Nanobody substitutions against a DUF2383 domain-containing protein

Target, a DUF2383 domain-containing protein from Gammaproteobacteria: MKTRQAADNPMRFEQVKEVLEHVIDYHRELAAEYRKLAKQAHDGRVRMLLIYLADHEDRMRTGLERYQSGDHRSVLNTWMQNAPDLGHPKILEELKGCLCCTSVEEVLELAEKIHDTLTDMYRTLASHAAIADERLLFESLADRQLAENRRLSRDAARLDMY

Starting nanobody, numbered sequentially along the chain: QVQLVETGGGLVQAGGSLRLSCVASGGTFSTIAMGWFRQAPGKERDFVAGIVWSDGDTYYQDSVKGRFTISRDNAKNTVYLQMNSLKPEDTAVYYCKAMARDLGPSGDVSFVWGRGTLVTVSS

The predicted pose of the binder on its target:
């Protein structure tokens, strides 16, 4: 039984700031989960990759927090139409269920899927944007995420160098 | 352009202690994590201990827990490995490794190895 109105449901109209708060929470949870997995890892290369990923997620979160604290109220208060379900809870559950994250390949595959899902989410949000400044925000976030995906691929190739 | 220099290796009798140091320098960077690996003759390089710079969390290989302690000096970008109760099995070349973020426009992360320092534990 729900005790609150559906207005708190993330599947409805939300302001841009509320969407960003969900993304901020998502990055925080990813970073926490990567750190938890790093504590459990037996392979030092896997551990280093997980620490790298946690740092990346913290950087992404901090960037969004900085944007929200800046002079962007007109964009942040803009109401968005219903966003499609972008699968954030499903992807996070895949990370939490990664009982066999024992190889660099397995961790990289999951991380790339997470990053691609986020990039696609930003592109979808940009395509539904009501005003130009909103569209530009989400396009820049998608571009930033894509650039970080490319960095991950390059940096990960050097983890096994010895 | 980050470079790592290890010091503190040497010859020590079983039961003895050594303290290794590793200084990270070169360019403008922030440290994400640093750690120690070791390579015994004929074996692969194996993880020993690591420390995350942001919160000071430490990680140890099971075989060294309770005997080795990793610590850091943030201001000097230096990591230390205090090795107590040394055993002949600890004989290896010890390598420092760092994960560092370039503070320039790219923000790239580099994974850097030191040149190593030899630790020999005699029986």
């Amino acid at each position: 039984m729900k005790t609150r109105q559906a207005a708190d449901n993330p599947m409805r109209f939300e302001q841009v700031k509320e969407v960003l708060e969900h993304v901020i929470d998502y990055h925080r949870e990813l970073a926490a989960e990567y750190r938890k997995l790093a504590k459990q890892a037996h392979d030092g290369r896997v551990r280093m990759l997980l620490i790298y990923l946690a740092d990346h997620e913290d950087r992404m979160r901090t960037g969004l927090e900085r944007y929200q604290s800046g002079d962007h109220r007109s964009v942040l208060n803009t109401w968005m139409q219903n966003a499609p379900d972008l699968g954030h809870p499903k992807i996070l559950e895949e990370l939490k269920g990664c009982l066999c994250c024992t190889s660099v390949e397995e961790v990289l595959e999951l991380a790339e899927k997470i990053h691609d899902t986020l990039t696609d989410m930003y592109r979808t949000l940009a395509s539904h944007a009501a005003i130009a400044d909103e569209r530009l925000l989400f396009e820049s976030l998608a571009d930033r995420q894509l650039a970080e995906n490319r960095r991950l691929s390059r940096d990960a190739a050097r983890l096994d160098m010895y | 352009q980050v470079q790592l220099v290890e010091t503190g290796g040497g010859l020590v009798q079983a039961g003895g202690s050594l303290r290794l140091s590793c200084v990270a320098s070169g360019g403008t960077f922030s440290t994400i994590a640093m750690g120690w690996f070791r390579q015994a003759p004929g074996k692969e390089r194996d993880f020993v201990a690591g420390i995350v710079w942001s919160d000071g969390d430490t990680y140890y290989q099971d075989s060294v827990k309770g005997r080795f302690t990793i610590s850091r000096d943030n201001a000097k970008n230096t990591v230390y490995l205090q090795m107590n109760s040394l055993k002949p099995e600890d004989t290896a070349v010890y390598y420092c490794k760092a994960m560092a973020r370039d503070l320039g426009p790219s923000g790239d992360v580099s994974f850097v190895w030191g040149r190593g320092t030899l630790v020999t534990v005699s029986s």

All structures and binding outcomes here are computational predictions, and none has been measured.

Round 1. Q: In CDR3, R101 forms a salt bridge with target D55 and lies against R59, while D108 pairs with target R154. Is predicted binding tighter or looser after R101L and D108S? A: Much looser, and no reliable complex emerges. Removing two salt bridges at once is a plausible cause.

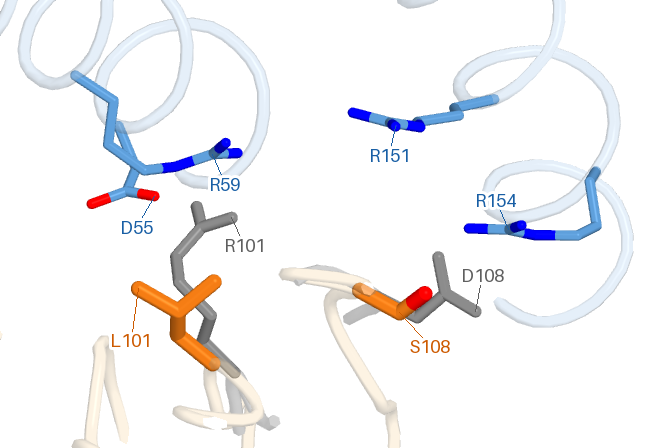
R101L and D108S near target D55, R59 and R154, with old side chains gray, new ones orange and target residues blue. Throughout, dashed lines are the polar contacts of just the one model drawn; the text follows the consensus of the predictions, so the two can differ.

Round 2. Q: In CDR2, D57 pairs with target K39, and Y59 rests on target A38, K39 and R47. Relative to the parent sequence, is a variant with D57W, Y59E and D108Y a tighter or looser binder in the model? A: Far looser, with no dependable placement. Giving up two charge pairs and an aromatic contact may be too much.

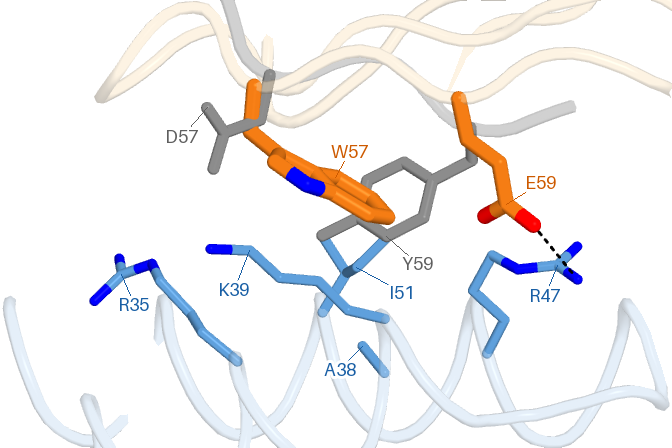
Y59E and D57W near target A38, K39 and R47.

Round 3. Q: I32 in CDR1 touches target D55. In CDR3, K97 grazes target L159, and F111 lies against target D155 and L159. Before we order I32P, K97R and F111L, are they expected to hurt binding? A: Yes, badly, and the pose is uncertain. Proline may distort CDR1, and leucine offers less surface than phenylalanine.

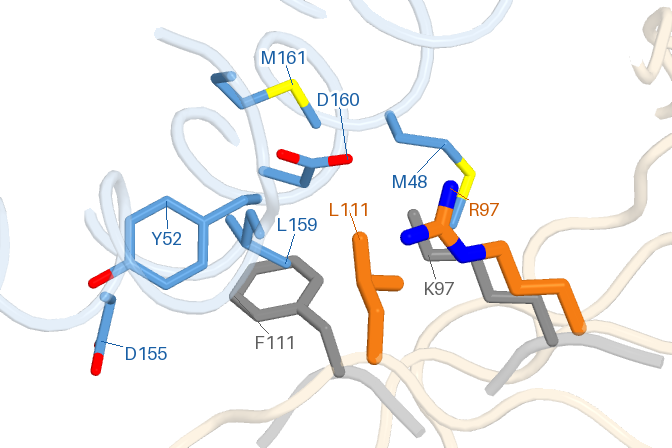
F111L and K97R near target D155 and L159.

Round 4. Q: D57 pairs with target K39, and V109 in CDR3 touches target Y52. With D57E and V109S, does the modelled binder hold more tightly or more loosely? A: More loosely. E57 keeps the salt bridge, while S109 hydrogen-bonds to target D155 and, through its backbone, R158. These bonds may not repay the lost nonpolar contact with Y52.

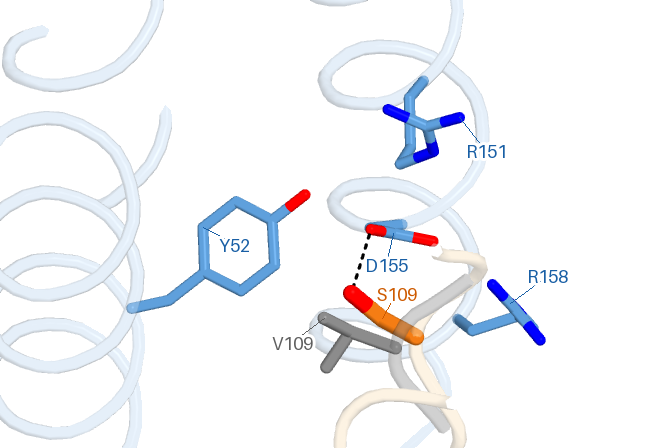
V109S near target Y52, D155 and R158.

Round 5. Q: G107 in CDR3 only brushes target R151, and D108 pairs with target R154. Any predicted penalty from G107L and D108M? A: None; it is a gain, and this becomes the parent sequence. L107 rests on R151 and M108 on target R154 and R158. The backbones of binder S106 and L107 bond to R154, and that of V109 to target D155. Arginine has a nonpolar stem, and covering it may, with these bonds, outweigh the lost salt bridge.

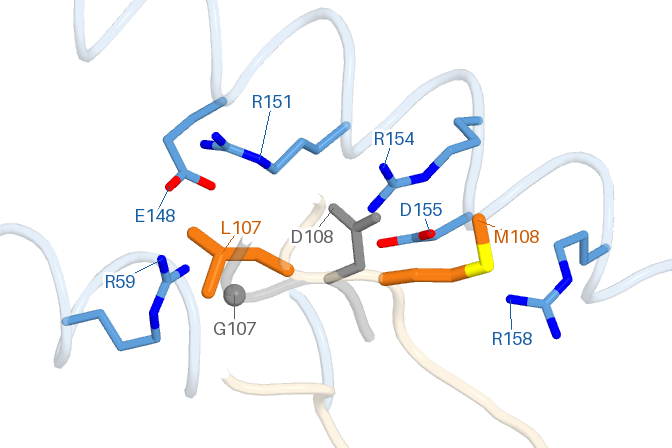
D108M and G107L near target R151, R154 and R158.

Round 6. Q: I32 touches target D55. Tighter or looser predicted binding after I32L? A: Tighter, so L32 is carried forward. It still touches D55. Binder S54 gains a hydrogen bond to target R35, while binder D57 and T58 lose their polar links to target K39. These exchanges do not clearly explain the gain.

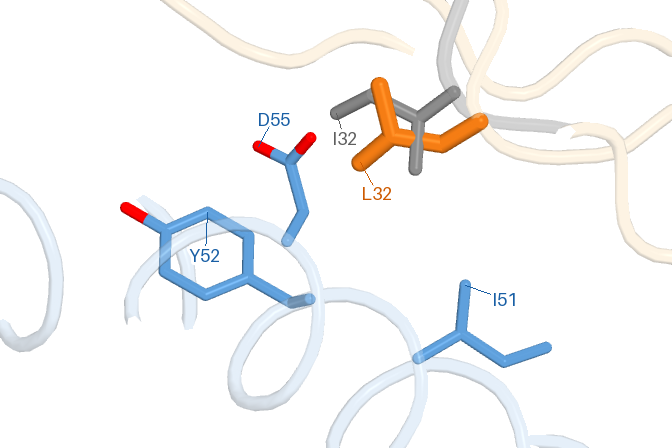
I32L near target I51, Y52 and D55.

Round 7. Q: L32 touches target D55, and R101 forms a salt bridge with it. Against the parent sequence, is the L32F, R101Y variant computed to be tighter or looser? A: Far looser, with no trustworthy pose. Two rings may crowd this spot, and neither replaces the positive charge.

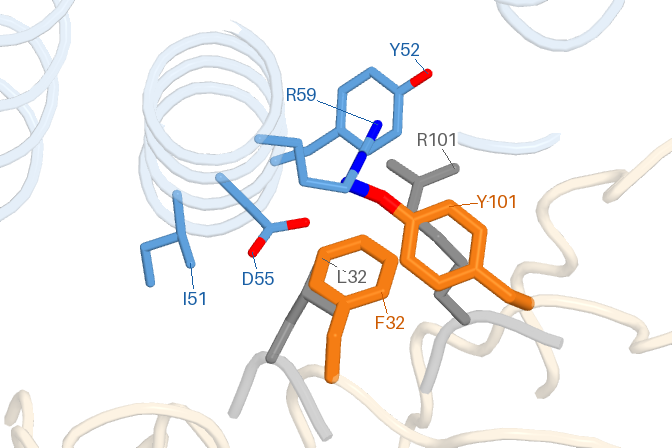
R101Y and L32F near target D55 and R59.

Round 8. Q: D57 now simply rests on target K39, and R101 still pairs with target D55. Before we order D57Q and R101F, should we expect binding to suffer? A: Yes, severely; the complex cannot be placed reliably. All three replacements of R101 have fared badly, suggesting its salt bridge matters, though none was tested alone.

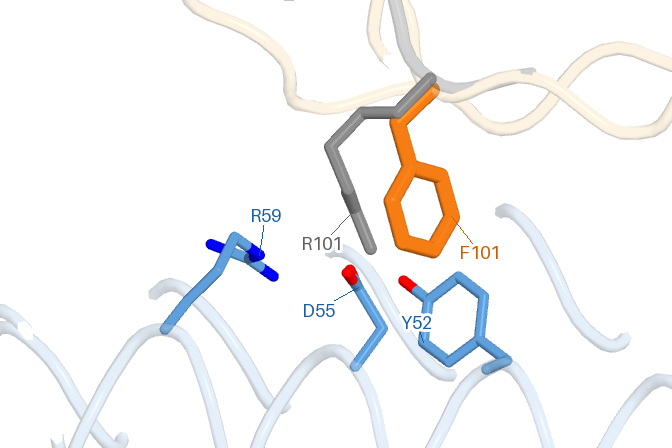
R101F near target D55 and R59, with the variant laid onto the earlier design's pose.

Round 9. Q: The binder's own D55, in CDR2, grazes target R35, and M108 covers target R154 and R158. With D55S and M108S, is the predicted hold tighter or looser? A: Much looser. S55 still grazes R35, but S108 only skims the arginines, and binder L107 loses its backbone bond to R154. Serine is probably too small to cover this patch.

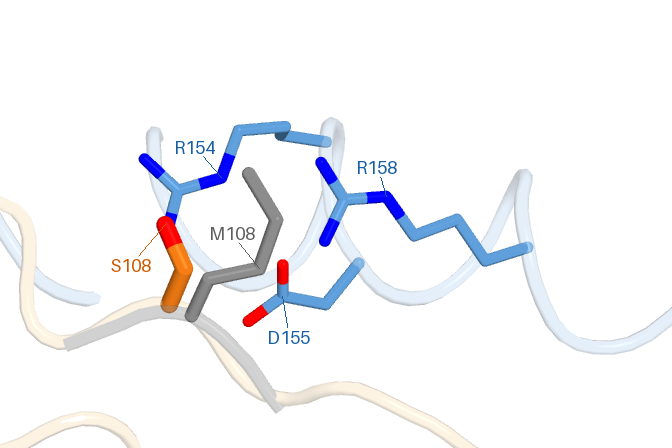
M108S near target R154, D155 and R158.

Round 10. Q: In CDR1, T31 has no lasting contact and A33 touches target M48, while M99 in CDR3 touches target M48 and Y52. Any modelled penalty from T31I, A33F and M99I? A: Yes, a penalty. I31 also lacks contact, F33 reaches target M48 and I51, and I99 keeps only M48. Framework F37 and F47 gain contacts, but binder V52 leaves target I51 and S54 leaves target R35. The cause is unclear from this mixture.

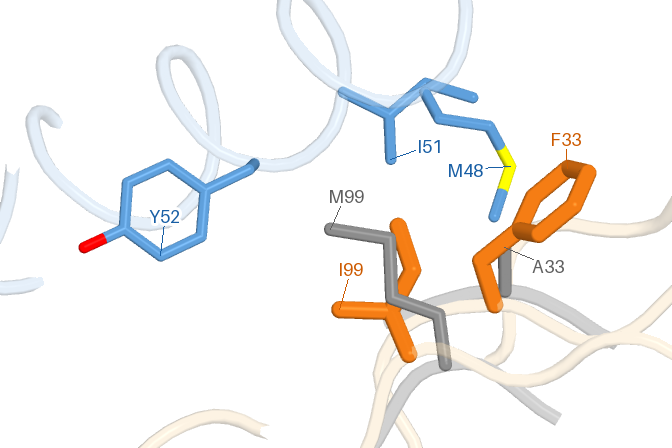
M99I and A33F near target M48, I51 and Y52.

Round 11. Q: D57 rests on target K39, while V109 touches target Y52 and bonds to R158 through its backbone. Tighter or looser predicted binding after D57E and V109N? A: Far looser, and the binder shifts. E57 pairs with K39, but N109 has no lasting contact, and binder S106 and L107 lose contacts with target R154 and R151. As in round 4, a polar residue at 109 may anchor CDR3 poorly, though D57E accompanies both.

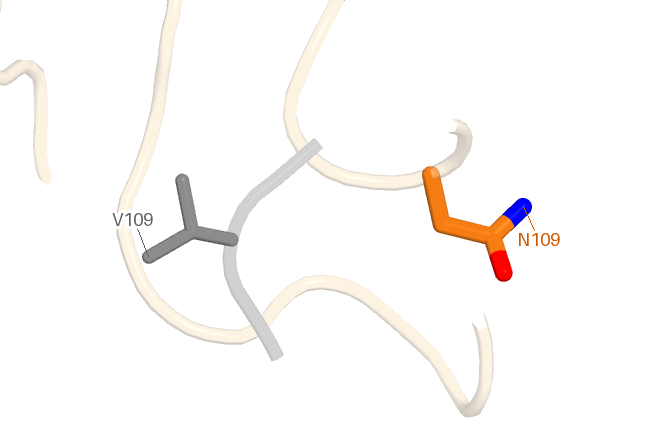
V109N, with the old binder laid onto the new pose and no target residue close enough to draw.

Round 12. Q: M99 touches target M48 and Y52. Relative to the parent sequence, is M99I alone a tighter or looser binder in the model? A: Much looser, with no credible pose. While binder position 33 is a small alanine, the shorter, branched isoleucine may leave this nonpolar patch underfilled.

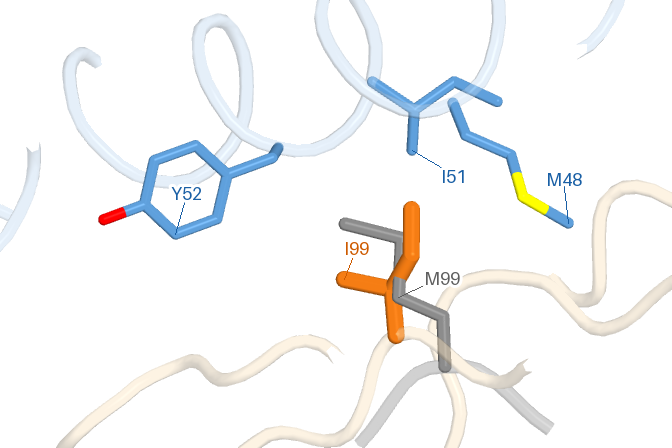
M99I near target M48, I51 and Y52.

Round 13. Q: D57 rests on target K39, and L107 lies against target R151 with a backbone bond to R154. Before we order D57E and L107G, are they predicted to hurt? A: Yes, greatly. E57 keeps its contact, but G107 hardly reaches R151, and binder S106 loses its bond to R154. Glycine probably removes packing and makes the loop more flexible.

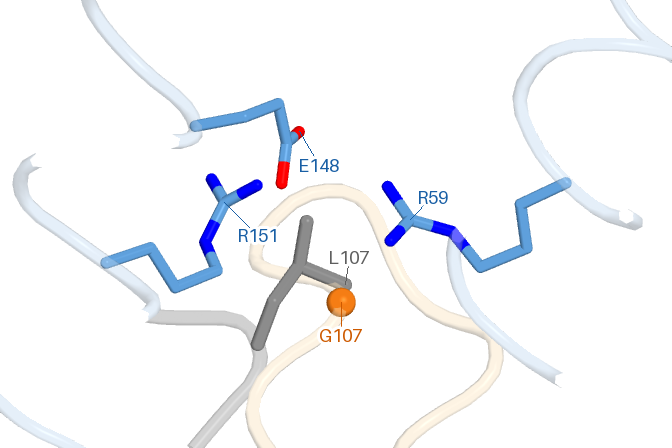
L107G near target R59, E148 and R151.

Round 14. Q: L32 touches target D55, A33 touches target M48, and M99 touches target M48 and Y52. With L32I, A33F and M99I, does the modelled binder hold more tightly or more loosely? A: More tightly, making this the parent sequence. I32 stays on D55, F33 and I99 both meet target M48 and I51, and framework F37 gains target G44 and M48. The ring may fill space that I99 leaves. Round 10 has the same pair with I31 and L32, so its value seems to depend on neighbouring CDR1 residues.

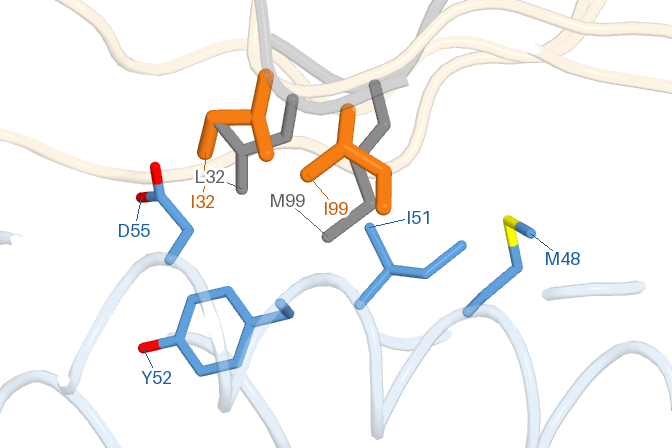
M99I and L32I near target M48, I51, Y52 and D55.

Round 15. Q: I32 touches target D55, and F33 covers target M48 and I51. Any computed penalty from I32Y and F33V? A: Yes, a large one, with no dependable pose. Valine may reopen the gap beside binder I99, and tyrosine may be too bulky at 32.

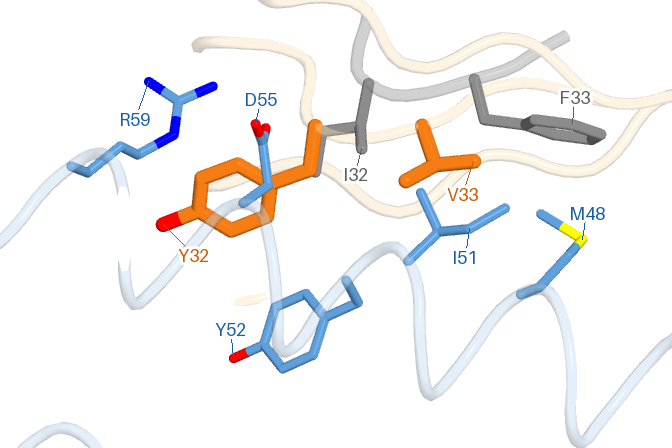
F33V and I32Y near target M48, I51 and D55.

Round 16. Q: In CDR3, P105 has no lasting contact, and the S106 backbone bonds to target R154. Tighter or looser predicted binding after P105Q and S106M? A: Neither, really, so the parent sequence stays. Q105 also makes no lasting contact, and M106 keeps the bond, which does not use the side chain.

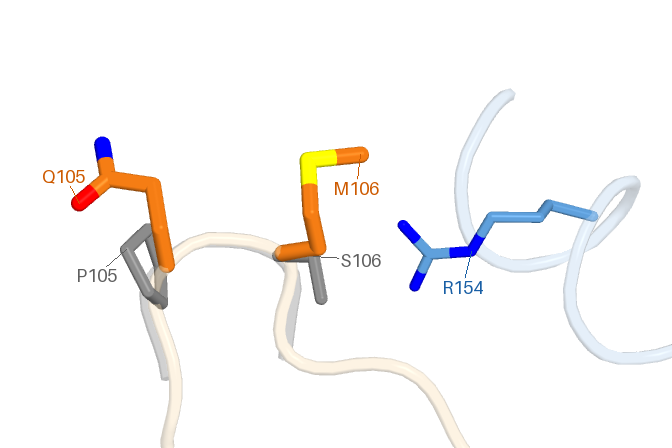
S106M and P105Q near target R154.

Round 17. Q: I32 touches target D55, and S106 bonds to target R154. Against the parent sequence, is the I32L, S106I variant expected to be tighter or looser? A: Far looser, and its placement is uncertain. L32 helped in round 6 but may suit F33 and I99 poorly, as round 10 hints. Branching at 106 could also strain the loop.

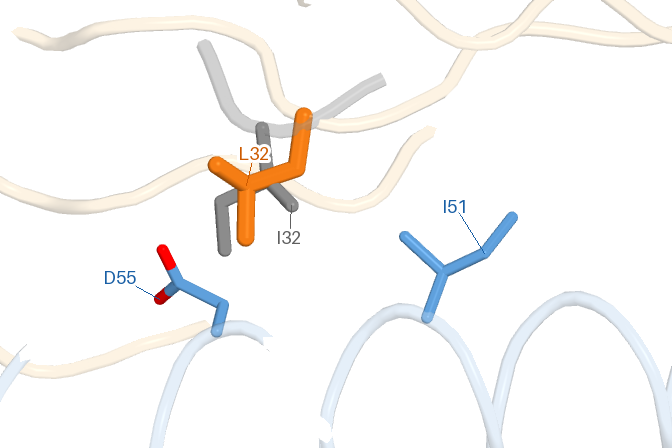
I32L near target I51 and D55.

Round 18. Q: Y59 rests on target A38, K39 and I51, S106 bonds to target R154, and F111 contacts target M48, Y52, R158 and L159. Before we order Y59W, S106T and F111H, are they predicted to hurt binding? A: Yes, heavily, leaving no reliable complex. Polar histidine may suit the largely nonpolar site of F111 poorly, but the larger ring at 59 or branching at 106 could also be responsible.

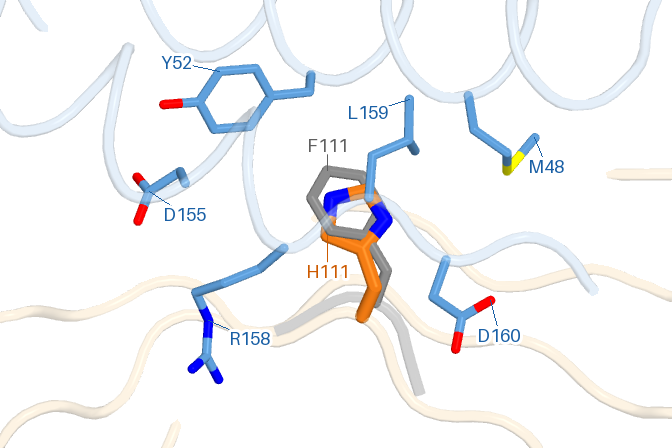
F111H near target M48, Y52, R158 and L159, with the variant laid onto the earlier design's pose.

The best design comes from round 14. It differs from the start by A33F, M99I, G107L and D108M, has a confidently modelled interface, and is predicted to bind far better.

Final sequence: QVQLVETGGGLVQAGGSLRLSCVASGGTFSTIFMGWFRQAPGKERDFVAGIVWSDGDTYYQDSVKGRFTISRDNAKNTVYLQMNSLKPEDTAVYYCKAIARDLGPSLMVSFVWGRGTLVTVSS

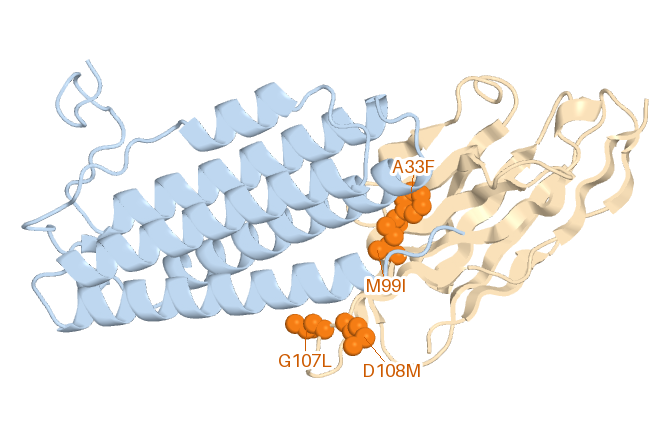
The whole final complex, with the target pale blue, the binder pale orange and side chains that differ from the start as orange spheres.

The predictions favor nonpolar cover over the target's helical M48, I51 and Y52. Binder F33 and I99 supply it as a pair, with I32 beside them and support from F37, F47, Y59, V109 and F111. At target R151, R154 and R158, they favor sizeable nonpolar side chains at binder 107 and 108, together with backbone hydrogen bonds from the surrounding loop. They also favor keeping binder R101 opposite target D55 and binder D57 opposite target K39.

Binder positions 105 and 106 tolerate glutamine and methionine. The predictions argue against I99 beside a small residue at 33. Less certainly, since these substitutions came in groups, they argue against rings at 32, an uncharged 101, branching at 106, glycine at 107, serine at 108, polar residues at 109 and replacing F111.